The target was the bacterial large ribosomal subunit protein bL17, and the binder was an antibody Fv with a heavy and a light chain.

Target sequence: MRHRKAGRKFGRRTNPRKNLFRNLAVSLILHERMTTTLAKAKTIQPIVERLVTLAREDTDHHRRLAWAQLGDQRAVAKLFDVIAPRFVGQPGGYTRIYRIGQRRGDGAPLALIEFVA
Starting binder: VH: DVQLQESGPSLVKPSQTLSLTCSVTGDSIKSYSWSWIRKFPGNRLEYMGFVNRRGSAVYNPSLKSRISITRDTSKNQYYLDLNSVTTEDTATYYCANFLGVYWGQGTLVTVSA VL: DIVLTQSPATLSVTPGNSVSLSCRASQSVGHSLHWYQQKSHESPRLLIKYVSERVSGIPSRFSGSGSGTDFTLSINSVETEDFGMYFCQQFFNFIPTFGGGTKLEIK

The two are predicted to dock like this:
């Protein structure tokens, strides 16, 4: 009986939920604000804020770590060259979430998440 | 307090390379990204490019084939080289930090035969 | 590239009157828009950062507003020292482009 190696061998896609949050983080970095469900906003907020903290020191190592999390070269470049420089001297609080209503149909709470500067 | 000062020639002949230096005092050049900006005789500002905190440069695409921005952290200076200049490159050149809080006084560079 | 269009190109005003200067972006720049003043023979001076945040030392008669693609610099009760060039600049993209400027001059 062969052991199942699906997902362990190579090229097994990451968990669909990880891909979702990676794509949301990339979108927030590239567009700097977005509307999504409150749950999704609360989940990506700490991910993106840790990335801003990482980008406060700009080294090749830190850029490689950010690329590993984002998988998008434009987002990494924008994070380091454009977004992080705005927060010199500020150790946190880089984003803000606003509740903006509920989605029609299922009533899921909607939120706006954005960089504060 | 951070201060910036441009230096270099005020007259450059066509086809030569315009080379400018920005000297930074009051903080380490590693603390910020640093820009070159020029103002043409018609009051139009053009952002030329910047060198980031890693020492890599990002250029305005309109200048990419002719421009180089570099830095020397031991001298706390960064540099502009603009190749193959024409009279259309006559402008006042400013150094500034990326966010535009600190500016040099500007230096007029005339490109003339 | 993000293009910033400023209007009017020239604005003539009698001191004491109020004015508004327009900056329109070719695509949304969020809150990443700054306003500069440049007087003759001086370097640009940052007035308003991030749309509406007045820089320390800038008189309260200067204010900024707008979002997305449409932005306004307002100067209430213009003083003689306010005449000069005004530029908007976006910091949304890697190349922070400038608008073409508005010249504020005495009427």
């Amino acid at each position: 009986m062969r052991h199942r190696k699906a997902g362990r061998k190579f090229g097994r896609r990451t968990n669909p939920r990880k891909n979702l949050f990676r794509n949301l983080a990339v979108s927030l970095i590239l567009h700097e604000r977005m509307t999504t469900t409150l749950a999704k906003a609360k989940t990506i907020q700490p991910i993106v804020e840790r990335l801003v903290t990482l980008a406060r020191e700009d080294t090749d190592h830190h850029r490689r770590l950010a690329w590993a999390q984002l998988g998008d070269q434009r987002a990494v470049a924008k994070l380091f060259d454009v977004i992080a420089p705005r927060f010199v001297g500020q150790p946190g609080g880089y984003t803000r979430i606003y509740r903006i209503g509920q989605r029609r149909g299922d009533g899921a709470p909607l939120a706006l998440i954005e960089f504060v500067a | 307090d951070v201060q910036l000062q441009e230096s270099g020639p005020s007259l450059v002949k066509p086809s030569q390379t315009l080379s400018l230096t920005c000297s930074v005092t009051g903080d380490s050049i590693k603390s910020y990204s640093w820009s070159w900006i020029r103002k043409f005789p018609g009051n139009r500002l053009e952002y030329m490019g910047f060198v980031n905190r890693r020492g890599s440069a990002v250029y305005n695409p309109s200048l990419k084939s002719r421009i180089s921005i570099t830095r020397d952290t031991s001298k706390n200076q960064y540099y502009l080289d603009l190749n193959s200049v024409t009279t259309e490159d006559t402008a006042t050149y400013y150094c500034a930090n990326f966010l535009g809080v600190y500016w040099g006084q500007g230096t007029l560079v005339t490109v003339s035969a | 590239d993000i293009v910033l269009t400023q209007s009017p190109a020239t604005l003539s005003v009698t001191p004491g009157n109020s004015v508004s200067l327009s900056c329109r972006a070719s695509q949304s720049v969020g809150h990443s828009l700054h306003w500069y003043q440049q007087k003759s023979h001086e370097s640009p001076r940052l007035l308003i950062k991030y749309v509406s945040e007045r820089v320390s030392g800038i008189p309260s008669r200067f204010s900024g507003s707008g979002s997305g693609t449409d932005f306004t610099l307002s100067i209430n009760s213009v003083e003689t020292e306010d005449f000069g060039m005004y530029f908007c600049q976006q910091f949304f993209n890697f190349i922070p482009t400038f608008g073409g400027g508005t010249k504020l001059e005495i009427k």

Every structure and every binding outcome here came out of a computer, and none was measured at the bench.

The first mutant was light E53Q, in CDR-L2 (residues are counted straight along each chain as shown). Basically, E53Q was predicted to push binding nowhere, so the starting design remained the running best. Light E53 had no steady contact with the target, and neither did Q53. The mutation removed a negative charge but kept the size about the same. With nothing from the target resting on that side chain, there was probably little to gain or lose.

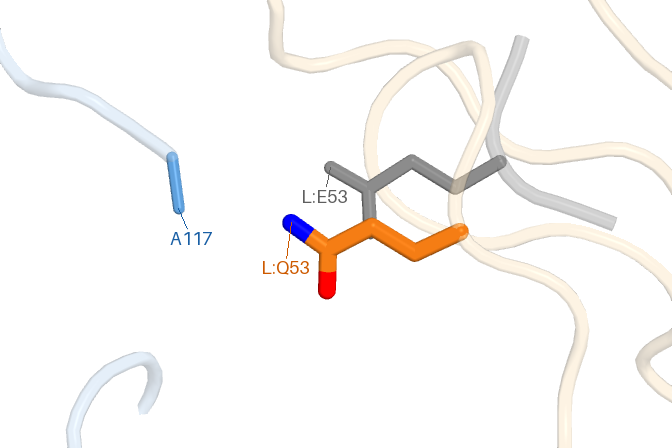
Close-up of light E53Q, with the old side chain in gray, the new one in orange and the target's A117 in blue. Each close-up shows one of several predicted models, with close polar atoms joined by dashes; some don't hold up in repeat predictions, and the text doesn't count them.

Next came light F92Y/light F94T, both in CDR-L3. This variant was thought to leave the binder far less able to bind the target, so it was dropped. In the running best, light F92 packed against the target's H31 and E32, while its backbone hydrogen-bonded to K78. Light F94 sat against the target's A77, K78, D81 and V82. The mutant gave no reliable placement for either new residue. Threonine is much smaller than phenylalanine and has no ring, so lost packing at 94 may have contributed, but the pair can't be separated here.

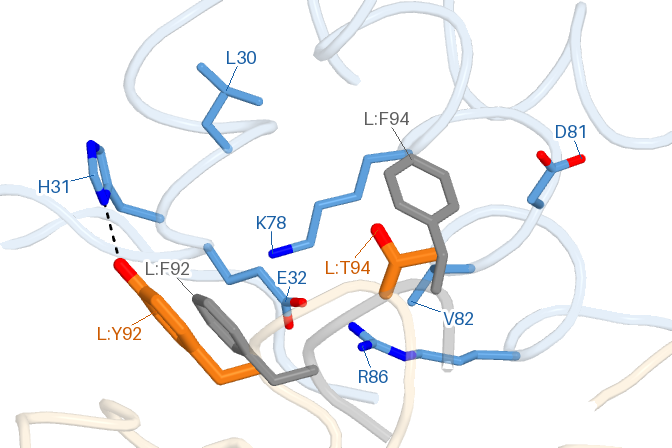
Close-up of light F92Y and light F94T, with target residues including H31, E32, K78, D81 and V82.

Then heavy R53F, in CDR-H2. Predicted affinity class for R53F: severely compromised, and the running best stayed put. The side chain of heavy R53 hydrogen-bonded to the target's backbone at A55, R56 and F80, and it also lay against D58. No trustworthy pose came back for F53. Phenylalanine has neither the positive charge nor the hydrogen-bonding groups of arginine, which probably explains much of the drop.

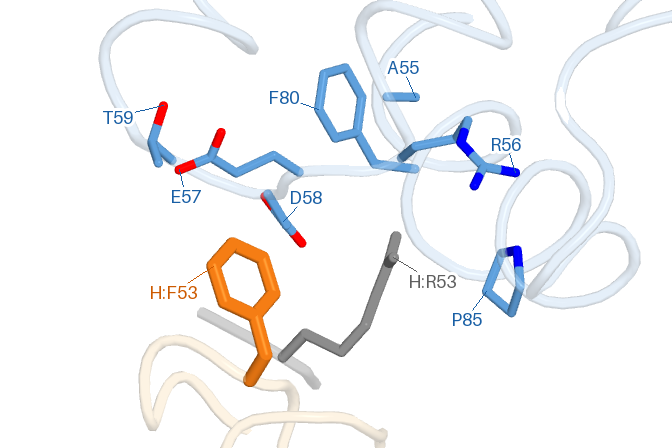
Close-up of heavy R53F, the variant laid onto the earlier design's pose, with target residues including A55, R56, D58 and F80.

The next mutant combined heavy R54L in CDR-H2 with light S32N in CDR-L1 and light F92Y in CDR-L3. If the binder underwent these three mutations, its complex with the target was expected to form less readily, so they weren't kept. Heavy R54 had a salt bridge with the target's D60 and packed on R63, despite the like charge there. L54 packed on D58, T59 and R63 but had no charge to offer D60. On the light chain, N32 hydrogen-bonded to the target's E32 as well as R86, where S32 had reached only R86. Y92 kept its backbone bond to K78 and its packing on H31, but not the packing on E32. Heavy R53 even gained a salt bridge with D58. The lost charge pairing at heavy 54 is a plausible culprit, though not an isolated one.

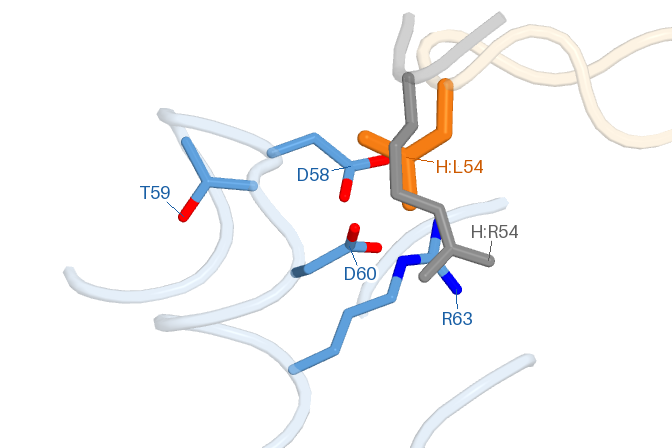
Close-up of heavy R54L, with the target's D58, T59, D60 and R63.

Heavy R53Y returned to the CDR-H2 arginine, this time on its own. R53Y was predicted to weaken binding to the target greatly, and the running best was unchanged. R53 had the same job as before, bonding to the target's backbone at A55, R56 and F80 and packing on D58. Again, the new residue had no dependable pose. Tyrosine does have a polar hydroxyl, unlike phenylalanine, but it lacks arginine's charge and several hydrogen-bonding groups, and that seems not to have been enough.

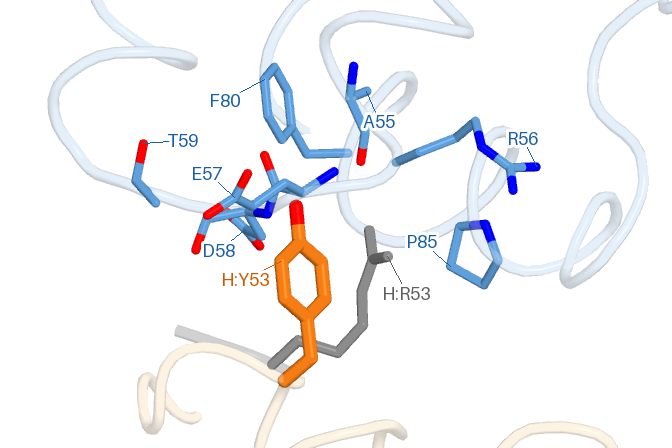
Close-up of heavy R53Y, the variant laid onto the earlier design's pose, with target residues including A55, R56, D58 and F80.

Light S32N/light F92R/light F94I followed, one mutation in CDR-L1 and two in CDR-L3. Computed for this trio: weaker binding to the target, so it went no further. N32 left the target's R86 and bonded instead to K78 and the backbone of L30. R92 had only slight contact with H31 and K78, whereas F92 had packed on H31 and E32 and bonded to K78 through its backbone. I94 still packed on A77 and K78 but no longer on D81 or V82. Light Y50 gained a hydrogen bond to R86, while light F91 lost its backbone bond to that residue. Putting a positive arginine near the target's positive K78 probably didn't help, but three mutations share the result.

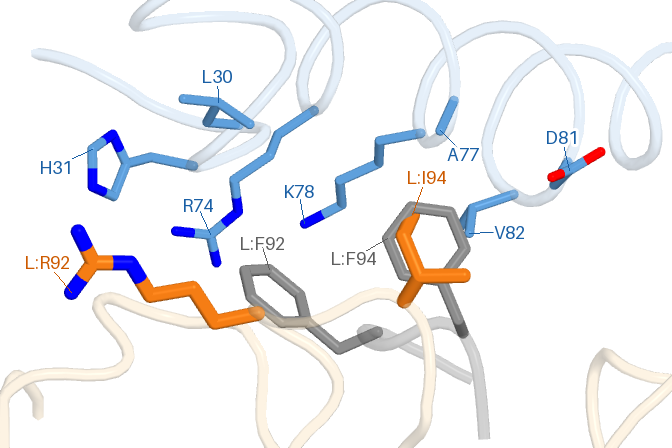
Close-up of light F92R and light F94I, with target residues including H31, A77, K78, D81 and V82.

The next mutant was heavy F50M/light Y50F/light F92W, in CDR-H2, CDR-L2 and CDR-L3. Basically, this combination was predicted to push binding downward, and the running best held. Heavy M50 still packed on the target's D81, and light F50 still packed on R86 and A117. W92 kept H31 and the backbone bond to K78, losing only the packing on E32. Heavy L99 even picked up packing on R86. Those contacts don't really explain the loss, and nothing here says which mutation was responsible.

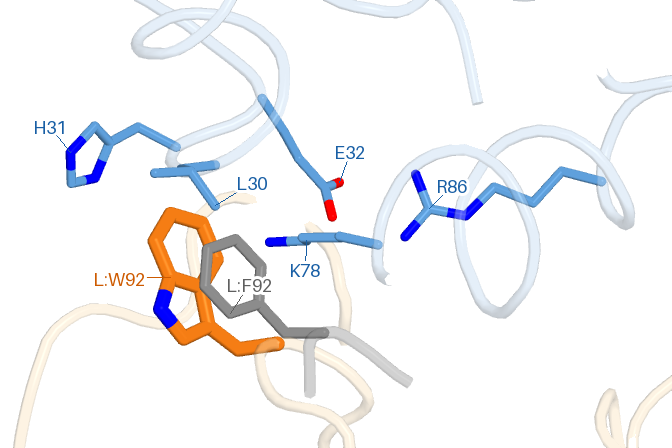
Close-up of light F92W, with target residues including H31, E32, K78 and R86.

Light H31R/light Y50E/light F94W then changed CDR-L1, CDR-L2 and CDR-L3 together. The variant was thought to leave this binder less able to bind the target, so it wasn't adopted. Light H31 had only grazed the target's E114, and R31 made no steady contact at all. E50 kept A117 but lost the packing on R86 that Y50 had provided. W94 packed on R74 and K78, giving up A77, D81 and V82. Tryptophan's extra bulk may not suit the spot F94 had filled, though the three effects remain tangled.

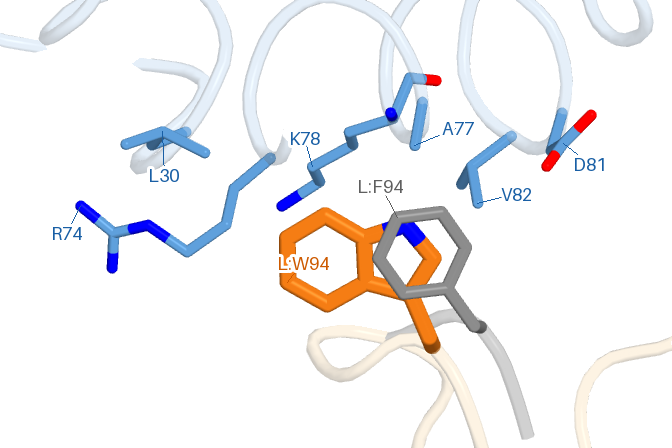
Close-up of light F94W, with target residues including R74, A77, K78, D81 and V82.

Light F91L was a single mutation in CDR-L3. Predicted affinity class for F91L: improved, and this mutant became the running best. Both F91 and L91 hydrogen-bonded to the target's R86 through their own backbone, so the listed contact was identical. The side chain itself wasn't recorded touching the target. The contacts therefore don't explain the gain. A smaller greasy residue may simply sit better within the binder, but that's a guess.

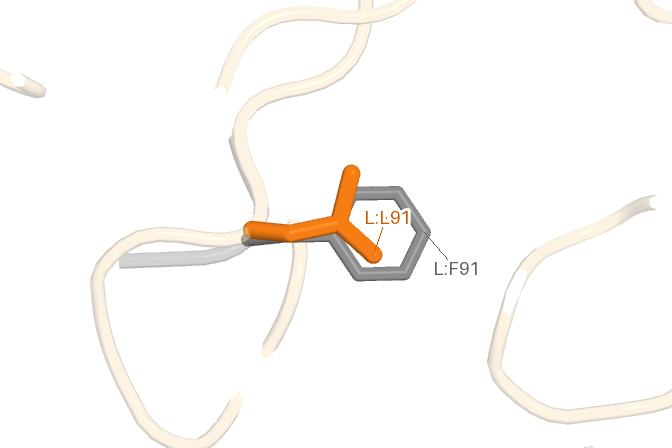
Close-up of light F91L, where no target residue is close enough to be drawn.

On that background came heavy R54W/light Y50V, in CDR-H2 and CDR-L2. If the binder underwent both, its complex with the target was predicted to form far less readily, so F91L remained the running best. Heavy R54 now had salt bridges with both D58 and D60 of the target and packed on D58 and R63. W54 packed on D58, T59, D60 and R63, which is plenty of surface but no charge pairing. Light V50 kept A117 and lost R86. Swapping a positive side chain for a neutral one beside two acids probably hurt, with the smaller V50 as a possible accomplice.

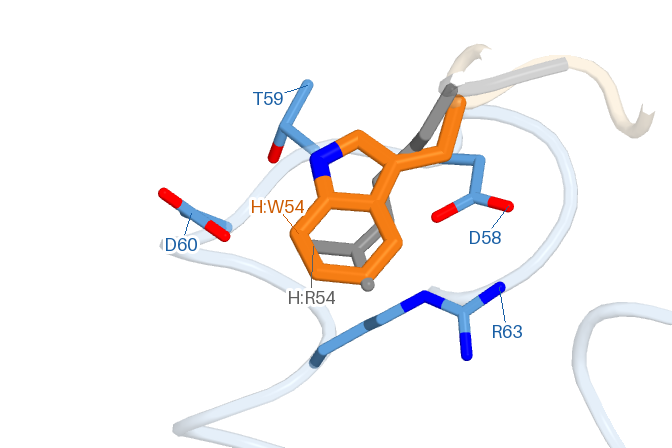
Close-up of heavy R54W, with the target's D58, T59, D60 and R63.

Next was light N93D/light F94L, neighbors in CDR-L3. The pair was predicted to strengthen binding to the target, and it was carried forward as the new running best. Position 93 only brushed the target's V82 before and after. L94 packed on A77 and D81, a smaller set than F94's A77, K78, D81 and V82. Heavy R54 also lost its salt bridge with D58, and light L91 lost its backbone bond to R86. On contacts alone you'd expect the opposite result, so they don't account for it, and the two mutations can't be credited separately.

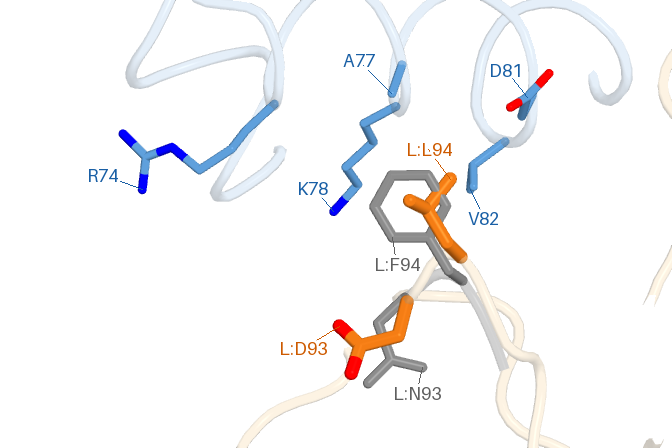
Close-up of light N93D and light F94L, with target residues including A77, K78, D81 and V82.

Heavy L99Q/light V29I/light G30S changed CDR-H3 and CDR-L1. Computed for this trio: tighter binding to the target, making it the running best. Heavy L99 had just touched the target's P85, and Q99 lightly touched P85 and R86. Light 29 had no steady contact either way. S30 came within light reach of H31, E32 and R33, where G30 had reached nothing, and light S32 gained a hydrogen bond to E32. More polar surface near charged target residues may have helped, but no single mutation can claim the gain.

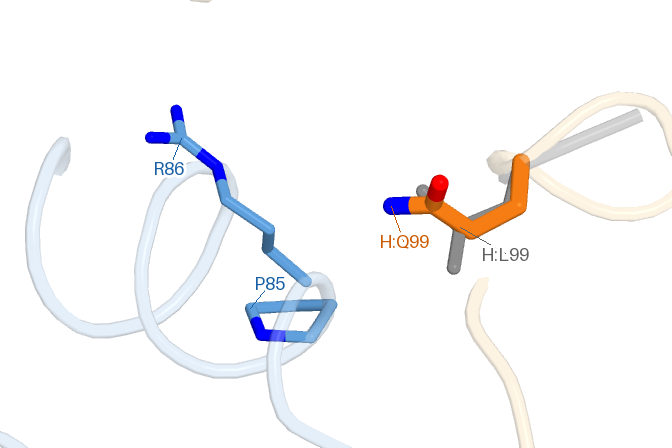
Close-up of heavy L99Q, with the target's P85 and R86.

Heavy F50K/heavy R54W put two mutations into CDR-H2. Basically, the pair was predicted to push binding sharply downward, and it was set aside. F50 had packed on the target's D81. R54 had packed on D58 and R63 and kept its salt bridge with D60. Neither new side chain could be placed with confidence, so the model doesn't show what K50 did near D81. Losing the positive charge opposite D60 is again a reasonable suspect.

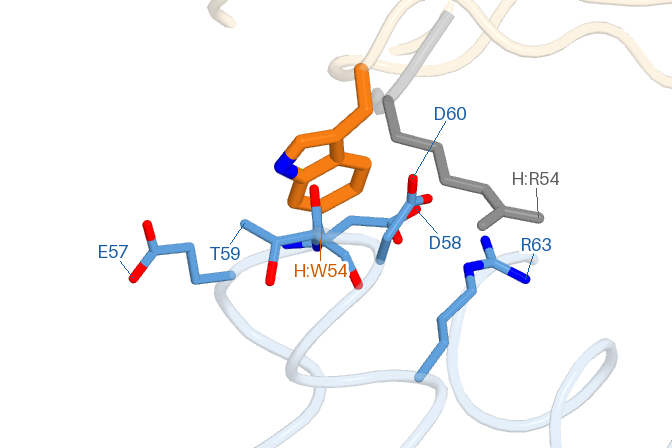
Close-up of heavy R54W, the variant laid onto the earlier design's pose, with target residues including D58, D60 and R63.

The next mutant was heavy V58Y/light F92N, in CDR-H2 and CDR-L3. It was thought to leave the binder far less able to bind the target, so the running best stood. Heavy Y58 gained a hydrogen bond to the target's D81, which V58 had barely touched, and heavy N52 began packing there too. Light N92 bonded to K78 through both backbone and side chain but lost F92's packing on H31 and E32. Light L94 also came off D81. The extra hydrogen bonds evidently didn't make up the difference in the prediction, perhaps because N92 is small and has no ring.

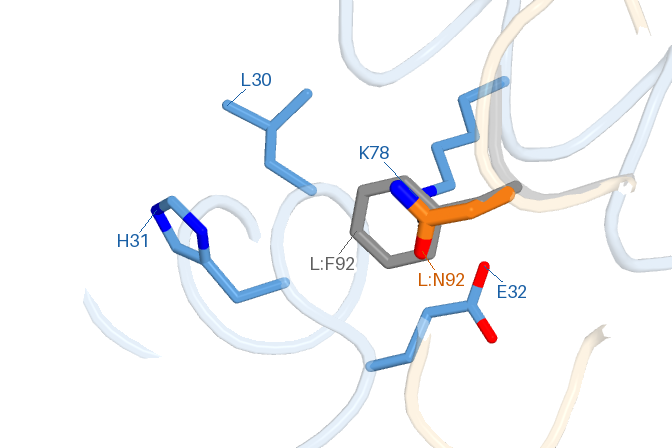
Close-up of light F92N, with the target's L30, H31, E32 and K78.

Heavy N52E, in CDR-H2, was tested alone. Predicted affinity class for N52E: severely compromised, with no change to the running best. N52 had hydrogen-bonded to the target's D81. E52 made a salt bridge with R63 instead, and the whole binder shifted. Heavy F50 lost its packing on D81, and heavy R53 lost its bonds to the backbone of A55 and R56, while heavy F98 moved onto D81. An acid would be expected to repel D81, which fits the shift.

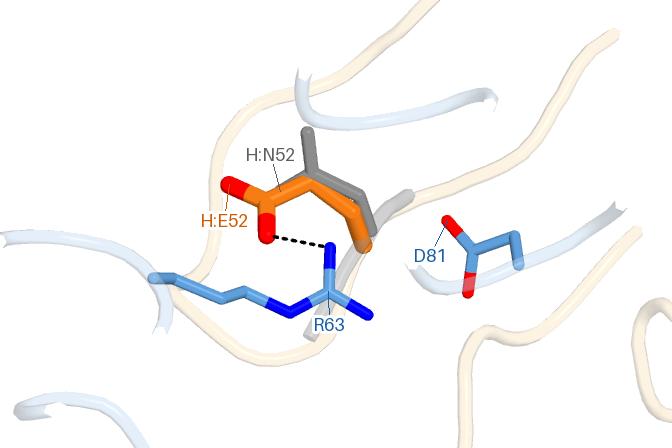
Close-up of heavy N52E, the old binder laid onto the new pose, with the target's R63 and D81.

Light S32E/light Y50M covered CDR-L1 and CDR-L2. If the binder underwent both, its complex with the target was predicted to form far less readily, and neither was kept. S32 had hydrogen-bonded to the target's E32 and R86. The new light E32 formed a salt bridge with R86 but sat against the target's own E32, like charge to like charge. M50 kept R86 but lost A117, and light F92 lost its packing on the target's E32. The clash of two acids is the likeliest reason, though M50 came along with it.

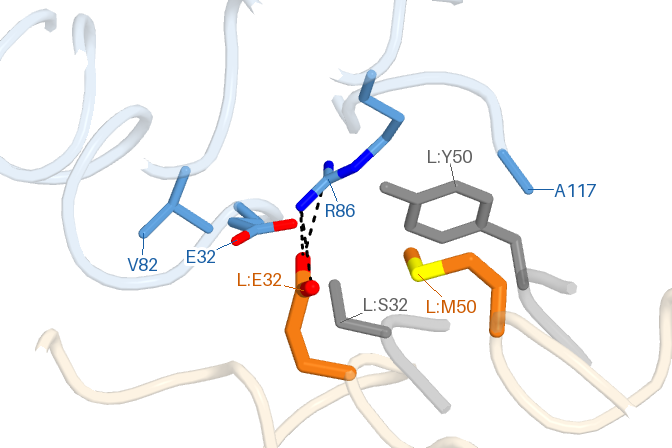
Close-up of light S32E and light Y50M, with the target's E32, V82, R86 and A117.

Heavy Q99Y revisited CDR-H3 as a single mutation. Q99Y was predicted to weaken binding to the target, so Q99 stayed in the running best. Y99 packed on the target's P85 and R86 and hydrogen-bonded to the backbone of R86, where Q99 had only touched both lightly. Light Y50 gained a hydrogen bond to R86 as well. More contacts, worse prediction: the contacts don't explain this one.

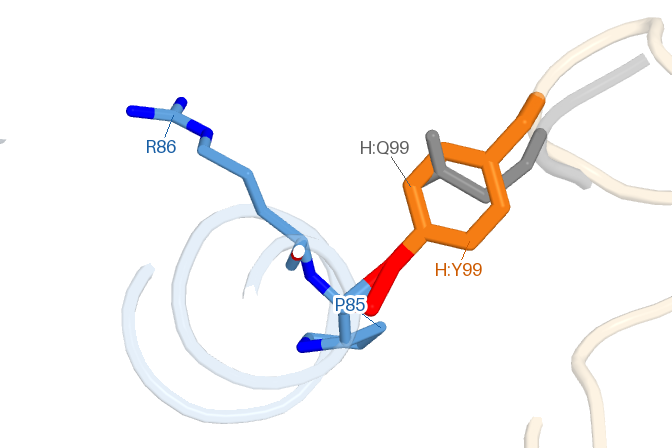
Close-up of heavy Q99Y, with the target's P85 and R86.

Heavy N52F/heavy V58L/light D93Y spanned CDR-H2 and CDR-L3. Computed for this trio: much weaker binding to the target, and the running best was retained. N52 had been bonding to the target's D81, while heavy V58 and light D93 barely met D81 and V82. None of the three new residues had a believable position. F52 can't replace asparagine's polar side chain, which may be part of the story, but the other two were along for the ride.

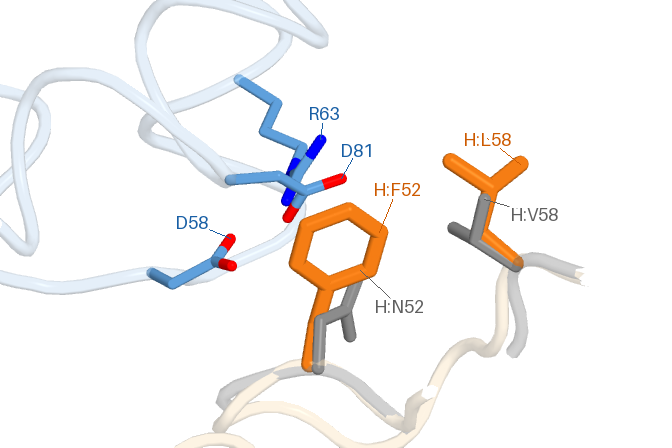
Close-up of heavy N52F and heavy V58L, the variant laid onto the earlier design's pose, with the target's D58, R63 and D81.

The overall best was therefore the heavy L99Q/light V29I/light G30S mutant, which also carried light F91L, N93D and F94L. It was predicted to bind far better than the starting design.

Final binder: VH: DVQLQESGPSLVKPSQTLSLTCSVTGDSIKSYSWSWIRKFPGNRLEYMGFVNRRGSAVYNPSLKSRISITRDTSKNQYYLDLNSVTTEDTATYYCANFQGVYWGQGTLVTVSA VL: DIVLTQSPATLSVTPGNSVSLSCRASQSISHSLHWYQQKSHESPRLLIKYVSERVSGIPSRFSGSGSGTDFTLSINSVETEDFGMYFCQQLFDLIPTFGGGTKLEIK

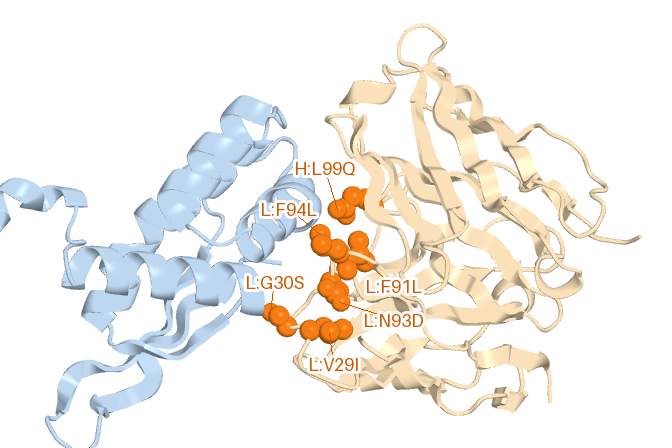
The whole final complex, with the target in pale blue, the binder in pale orange and the side chains that differ from the start as orange spheres.

So what does this target want from a binder? The predictions favor a polar, partly positive CDR-H2. Heavy R53 is the clearest case: it reaches the target's backbone at A55, R56 and F80, and both aromatic replacements failed badly on their own. Heavy N52 should stay neutral and polar beside D81, since glutamate alone was strongly disfavored. Heavy R54 should probably stay positive opposite D60; leucine and tryptophan both lost out, but always in company. Heavy F50 packs on D81, and its replacements also fared worse only in combinations.

On the light chain, a small polar residue at 32 suits E32 and R86, and an acid there looks risky. Y50 packs on R86 and A117, and F92 packs on H31 and E32. No replacement at either position was in a winning mutant, though none was tested alone. At 94, leucine came in with a gain, while threonine, isoleucine and tryptophan came in with losses. Leucine at 91 is the one gain pinned to a single mutation. At heavy 99, light-touching glutamine was preferred over a tyrosine that made more contacts.

Things to avoid, then: trading away the CDR-H2 arginines for greasy or aromatic side chains, placing acids against D81 or E32, and assuming that more contacts mean a better prediction.